Engineer: The target is a glutaredoxin from Candidatus Helarchaeota archaeon, and the binder is a nanobody; each chain is numbered sequentially.
Target sequence: MEPKTVSGNIQKHDVMLYTISTCIWCVRLKNKLKNRDIQYKYIDIDLIPHKEKERIKRQLREVKSRLAFPMMFVDDSFIPNMETDQKIEELVRDGNDV
Starting nanobody, the first reference: QVQLVESGGGLVQAGGSLRLSCAASGYVSSIDLMGWYRQAPGKERELVAGIDLNDGSTYYADSVKGRFTISRDNAKNTVYLQMNSLKPEDTAVYYCAASSPADPGLYYWGQGTQVTVSS
The structures and binding effects discussed here are all computed, plausible estimates from a prediction model rather than measurements.

Engineer: First candidate: p.Ser100Thr, p.Pro104Phe and p.Tyr107Arg together, all in CDR3, the nanobody's third binding loop. Does this combination make the binder stick better to the target?

Analyst: No, it is predicted to make binding worse, so the reference stays. In the reference, the binder's Pro104 packs against target Trp25 and Asn81, Tyr107 packs on Ile24 and hydrogen-bonds to its backbone, and Ser100 only grazes Trp25. The model finds no reliable placement for the candidate. Arginine cannot replace tyrosine's aromatic surface, which may contribute, but the three mutations cannot be separated.

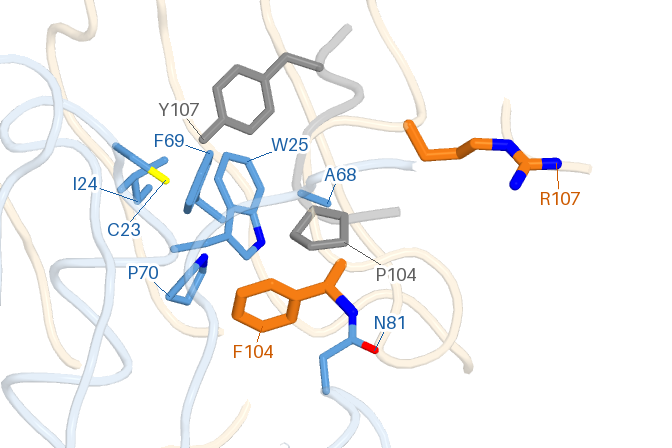
Close-up of p.Pro104Phe and p.Tyr107Arg, with the old side chains gray, the new ones orange and target residues including Ile24, Trp25 and Asn81 blue. Only one of the repeated predictions is pictured each time, with dashes for its possible hydrogen bonds; only those that persist from model to model count as bonds in the text.

Engineer: Is p.Pro101Arg, also in CDR3, likely to hurt the interaction with the target?

Analyst: No, it should help, and by a large predicted margin; this candidate becomes the reference. The old proline only packs on target Trp25. The new arginine keeps that contact, adds packing on Met82, forms a salt bridge with Asp85, and hydrogen-bonds to Asn81 through its own backbone. It also sits near the target's Arg28, a like charge. The likeliest gain is the pairing of opposite charges with Asp85, which seems to outweigh that repulsion.

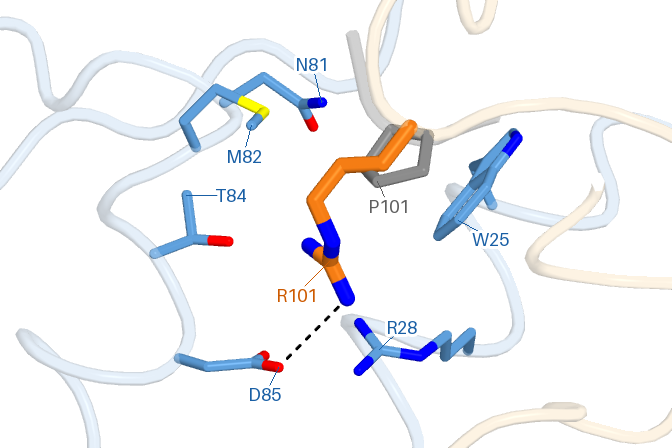
Close-up of p.Pro101Arg with target residues including Trp25, Arg28, Asn81, Met82 and Asp85.

Engineer: What happens to binding when the binder carries p.Tyr107Leu, near the end of CDR3?

Analyst: Binding probably stays about level, so the reference is kept. Tyr107 packs on target Ile24 and hydrogen-bonds to its backbone; Leu107 makes only slight contact there. Elsewhere, the binder's Asp103 gains a salt bridge with target Arg66. That new charge pair may offset what the tyrosine gave up.

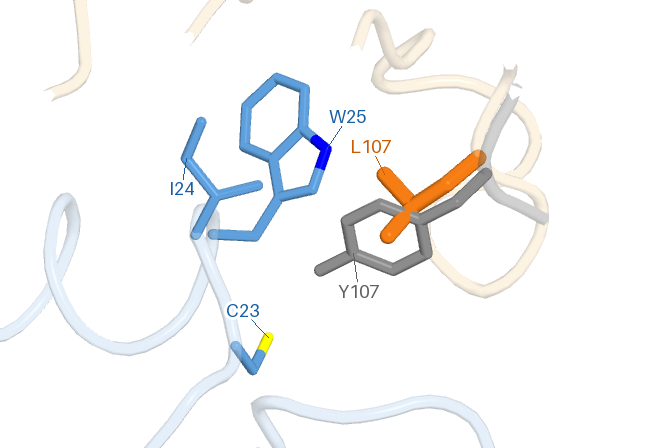
Close-up of p.Tyr107Leu with target residues Cys23, Ile24 and Trp25.

Engineer: Would swapping the reference for the p.Ser99Gly variant, changed early in CDR3, improve our hit?

Analyst: No, it is a severe setback in the predictions, and the reference stands. Ser99 packs on target Trp25 and hydrogen-bonds to it. Glycine has no side chain to offer either contact, a plausible reason for the loss, though the candidate's own pose is too uncertain to read.

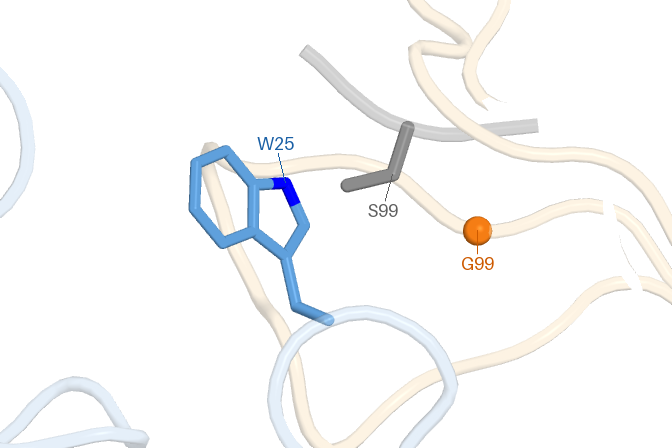
Close-up of p.Ser99Gly with target residue Trp25.

Engineer: Same position, opposite direction in size: does p.Ser99Phe make the binder stick better?

Analyst: No, binding is predicted to become far worse, and the reference is unchanged. The serine's polar contact with target Trp25 is again at stake. Phenylalanine could stack on an aromatic ring in principle, but it is much bulkier and has no hydroxyl group, so it probably suits this spot poorly. The model gives no dependable pose for it.

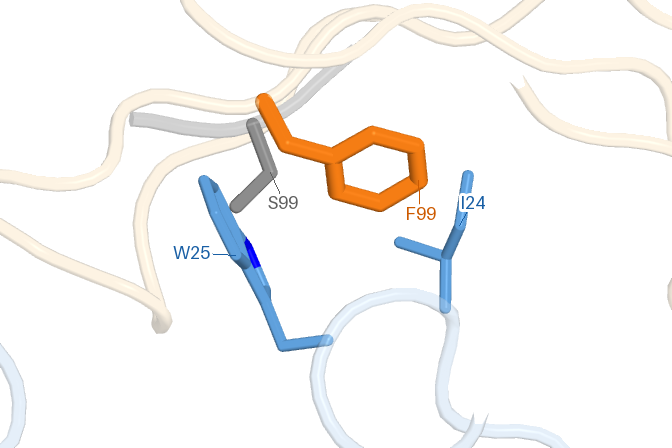
Close-up of p.Ser99Phe with target residues Ile24 and Trp25.

Engineer: Next, p.Asp32Glu in CDR1, p.Asp55Tyr in CDR2 and p.Ser100Arg in CDR3, combined. Is this set likely to hurt the interaction?

Analyst: Yes, it likely hurts it badly, so the reference remains. There, the binder's Asp32 packs on target Trp25, Asp55 forms a salt bridge with Lys32, and Ser100 lightly touches Trp25. Tyrosine at 55 gives up the negative charge facing that lysine, a probable cost. Still, the candidate has no trustworthy pose, and the blame cannot be divided among the three.

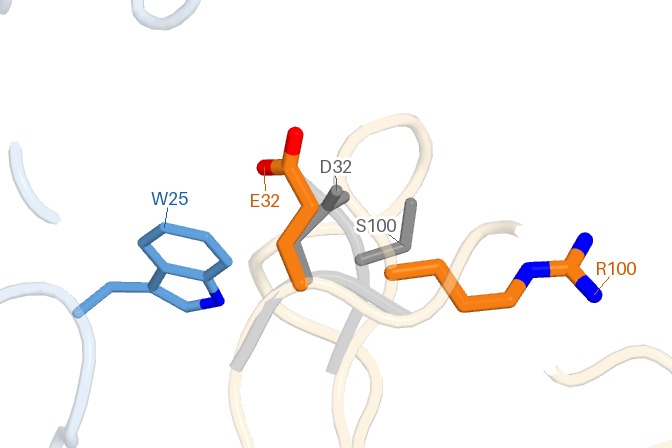
Close-up of p.Asp32Glu and p.Ser100Arg, with the candidate laid onto the earlier design's pose, beside target residue Trp25.

Engineer: What happens to binding of the target with p.Asp52Gly, in CDR2?

Analyst: Binding probably deteriorates sharply, and the reference holds. Asp52 makes a salt bridge with the target's Arg28. Glycine carries no charge, so that arginine presumably loses its partner. The model does not settle on a clear arrangement for the candidate.

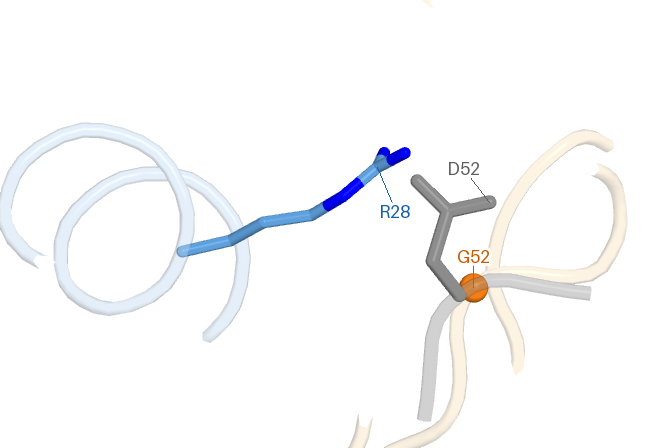
Close-up of p.Asp52Gly with target residue Arg28.

Engineer: Would the p.Ser99Arg variant be an improvement on the reference?

Analyst: No, it is predicted to be a major setback, so nothing changes. A small polar residue touching target Trp25 becomes a long, charged one. Its size is a possible problem, but the pose is unresolved, and glycine's failure here shows that bulk cannot be the whole story.

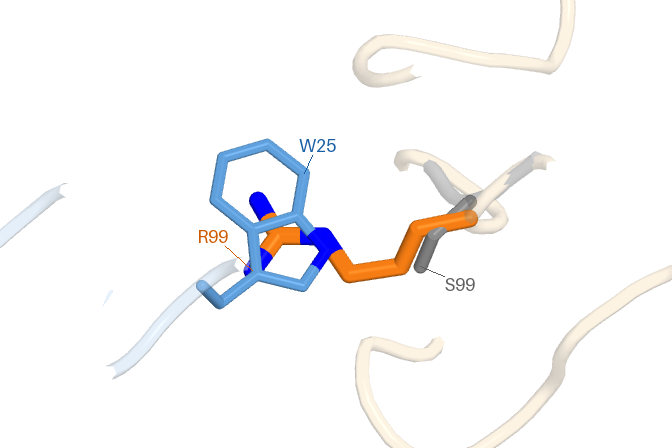
Close-up of p.Ser99Arg, with the candidate laid onto the earlier design's pose, beside target residue Trp25.

Engineer: Now a triple: p.Tyr59Glu in CDR2, with p.Pro104Phe and p.Tyr107Gly in CDR3. Does it make the binder stick better?

Analyst: No, it is expected to bind far worse, and the reference stays. The binder's Tyr59 packs on target Val27, Arg28 and Asn31, Pro104 on Trp25, and Tyr107 on Ile24, with a hydrogen bond to that residue's backbone. Glutamate might look attractive near Arg28, but it lacks tyrosine's aromatic surface. That loss may matter, though the mutations arrive together and the new pose is unclear.

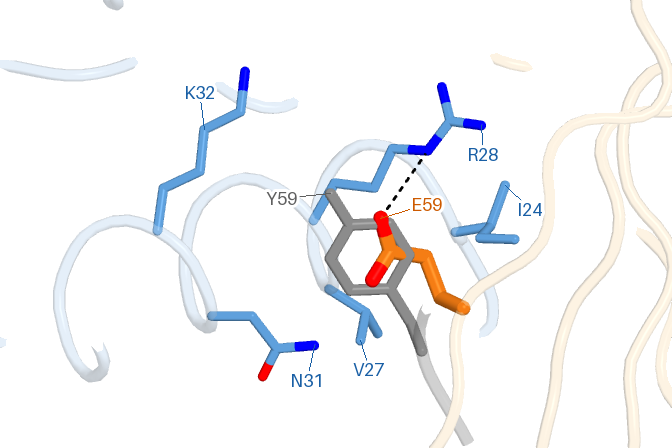
Close-up of p.Tyr59Glu with target residues including Val27, Arg28, Asn31 and Lys32.

Engineer: Back to the arginine now in the reference: is p.Arg101Leu likely to hurt the interaction?

Analyst: Yes, it likely weakens it, so Arg101 is retained. Leucine still packs on target Trp25 and Met82, and also on Asn81. What disappears is the salt bridge with Asp85, along with the backbone hydrogen bond to Asn81. Greasy contact alone probably does not make up for the missing charge.

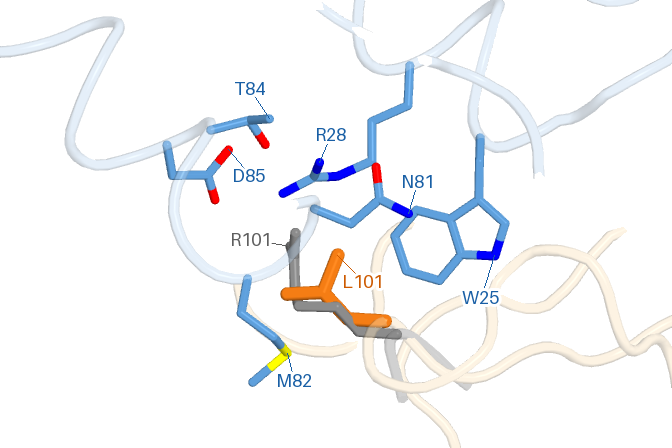
Close-up of p.Arg101Leu with target residues including Trp25, Asn81, Met82 and Asp85.

Engineer: What happens when the binder carries p.Val28Thr in CDR1, p.Gly50Val in CDR2 and p.Gly105Ser in CDR3?

Analyst: Binding probably improves, and this triple candidate becomes the reference. Val50 now packs on target Ile24, which Gly50 hardly reaches; added nonpolar surface there is a reasonable explanation. Positions 28 and 105 show no steady target contact before or after. There are losses too: the binder's Tyr37 packs on Ile24 but drops its hydrogen bond to that residue's backbone, and Arg101 loses its backbone hydrogen bond to Asn81. No single mutation can claim the gain.

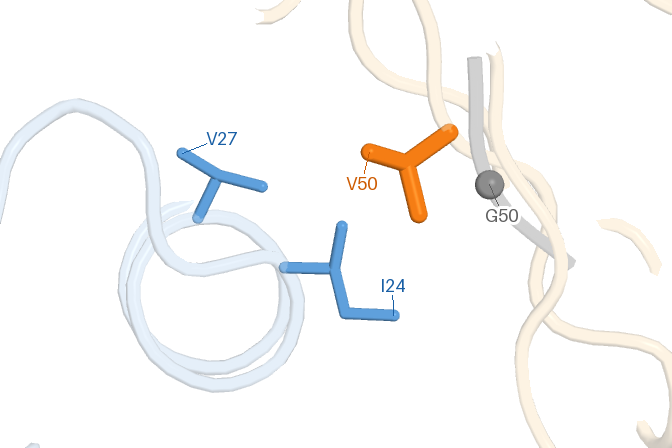
Close-up of p.Gly50Val with target residues Ile24 and Val27.

Engineer: Would p.Asp52Glu in CDR2, with p.Ser99Arg and p.Ser100Phe in CDR3, improve on the new reference?

Analyst: No, it is a large predicted setback, and the reference stays. Glutamate keeps the negative charge that Asp52 uses against target Arg28, so charge alone does not account for the result. The candidate also replaces Ser99, which contacts Trp25, with the arginine that already scores poorly alone. With no reliable pose, the effect of p.Asp52Glu remains unknown.

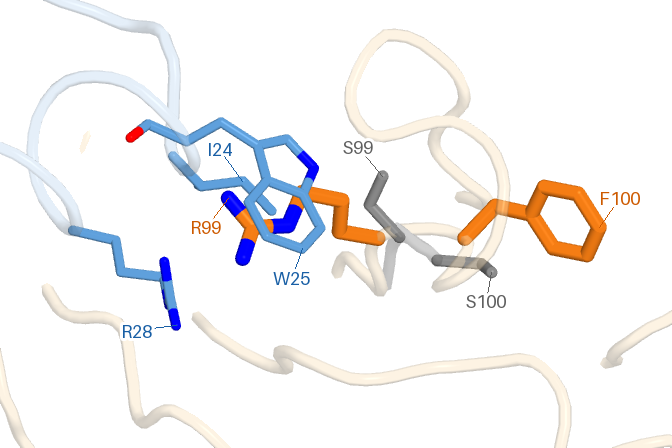
Close-up of p.Ser99Arg and p.Ser100Phe, with the candidate laid onto the earlier design's pose, beside target residues Ile24, Trp25 and Arg28.

Engineer: Does p.Leu33Phe, in CDR1, make the binder stick better to the target?

Analyst: No, binding is predicted to be far worse, so Leu33 stays. That leucine packs on target Ile24, Trp25 and Arg28. Phenylalanine is also hydrophobic but larger, and may not fit the same space. The model offers no firm pose to confirm this.

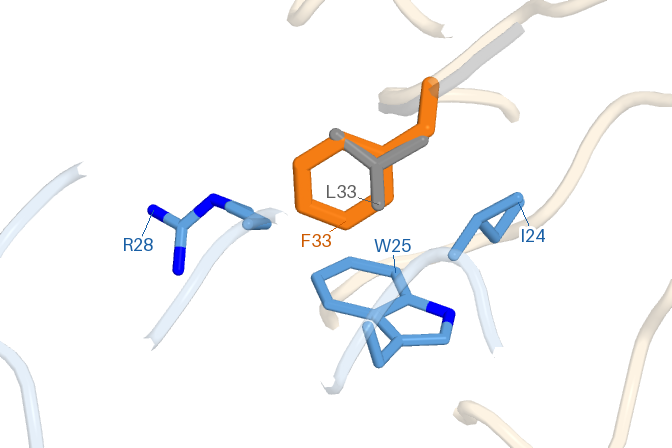
Close-up of p.Leu33Phe, with the candidate laid onto the earlier design's pose, beside target residues Ile24, Trp25 and Arg28.

Engineer: Is p.Tyr59Arg, in CDR2, likely to hurt the interaction?

Analyst: Yes, it likely hurts it severely, and the reference is kept. In the current reference, Tyr59 packs on target Val27. Arginine gives up the aromatic ring, as glutamate does in the earlier triple, and also brings positive charge towards a region containing Arg28 and Lys32. The lost aromatic surface is the explanation that fits both candidates, though this one's pose is uncertain.

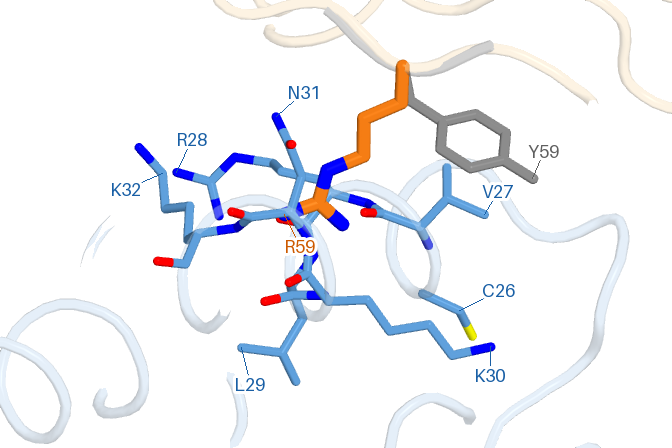
Close-up of p.Tyr59Arg, with the candidate laid onto the earlier design's pose, beside target residues including Val27, Arg28, Asn31 and Lys32.

Engineer: What happens to binding with the gentler p.Ser99Thr?

Analyst: Binding probably deteriorates sharply even so, and the reference remains. Threonine keeps both the hydrogen bond to target Trp25 and the packing on it. The listed contacts therefore do not explain the drop. Threonine's extra methyl group may be unwelcome, but that is only a guess.

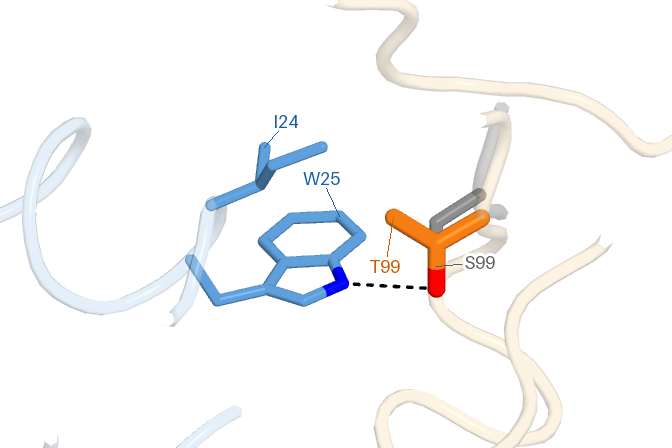
Close-up of p.Ser99Thr with target residues Ile24 and Trp25.

Engineer: Would swapping the reference for the p.Arg101Met variant improve our hit?

Analyst: No, it is a predicted setback, so Arg101 stays. Methionine packs on target Trp25 but loses the contact with Met82 and the salt bridge with Asp85. As with leucine, an uncharged side chain leaves Asp85 without its partner, which is the probable cost.

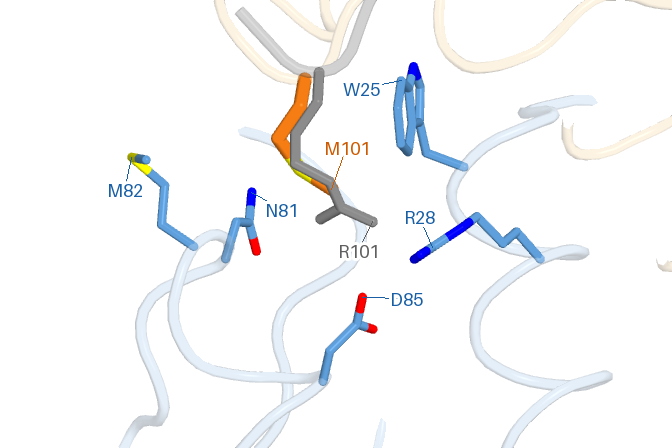
Close-up of p.Arg101Met with target residues including Trp25, Arg28, Met82 and Asp85.

Engineer: Does p.Asp52Gln make the binder stick better?

Analyst: No, it is predicted to bind far worse, and the reference is unchanged. Glutamine still hydrogen-bonds to target Arg28, but the salt bridge is gone. The neighboring Asp55 also loses its salt bridge with Lys32. A neutral polar side chain is probably a poor substitute for a negative one here.

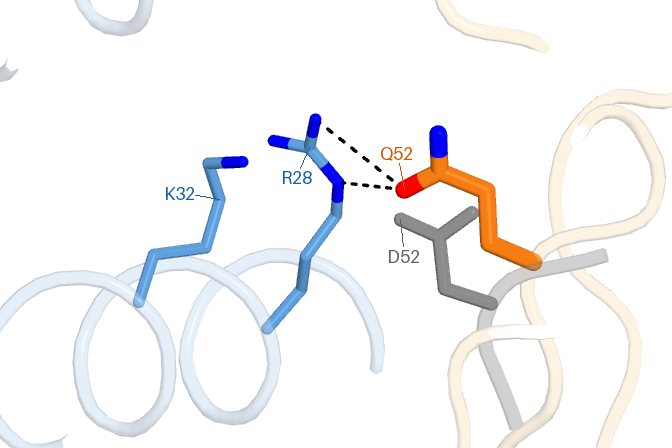
Close-up of p.Asp52Gln with target residues Arg28 and Lys32.

Engineer: Is p.Pro104Ile, in CDR3, likely to hurt the interaction?

Analyst: No, it should help, and the candidate becomes the reference. Pro104 packs only on target Trp25 in the previous reference; Ile104 packs on Trp25, Ala68 and Asn81. The broader nonpolar contact is a likely reason for the predicted gain.

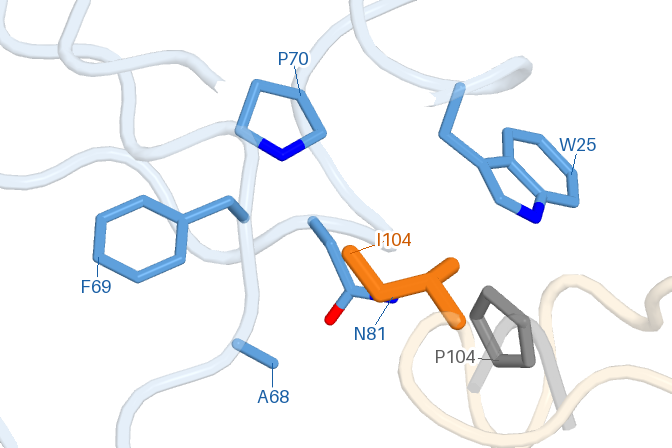
Close-up of p.Pro104Ile with target residues including Trp25, Ala68 and Asn81.

Engineer: Which design is best overall, and what does it carry?

Analyst: The last reference is, with p.Val28Thr, p.Gly50Val, p.Pro101Arg, p.Pro104Ile and p.Gly105Ser. It is predicted to bind far better than the starting nanobody, with a confidently modelled interface.
Final nanobody: QVQLVESGGGLVQAGGSLRLSCAASGYTSSIDLMGWYRQAPGKERELVAVIDLNDGSTYYADSVKGRFTISRDNAKNTVYLQMNSLKPEDTAVYYCAASSRADISLYYWGQGTQVTVSS

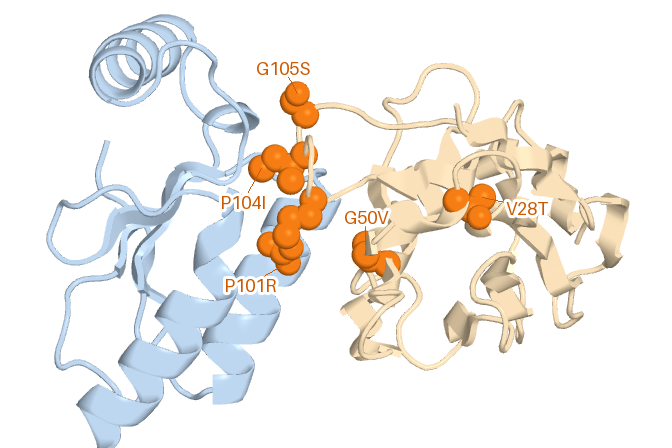
The whole final complex, with the target pale blue, the binder pale orange and the side chains that differ from the start shown as orange spheres.

Engineer: So what does this target want from a binder?

Analyst: The predictions favor nonpolar contact flanked by matched charges. Around target Ile24, Trp25 and Val27, they support keeping Leu33 and Tyr59 in the binder. Val50 and Ile104 add useful nonpolar surface, although Val50 is tested only alongside other mutations.

For charge, they favor a negative residue at 52 facing target Arg28 and a positive one at 101 facing Asp85. Neutral replacements at either position do worse; glutamate at 52 is never tested alone. Asp55 pairs with Lys32 and is worth keeping, though its own replacement is tested only in a combination.

Ser99 is best left alone: glycine, phenylalanine, arginine and threonine all fare far worse, and retained contacts do not rescue threonine. Tyr107 looks more forgiving, since leucine holds level, while arginine and glycine appear only in losing combinations. The main things to avoid are removing the charges at 52 or 101, losing the aromatic ring at 59, and enlarging Leu33 to phenylalanine.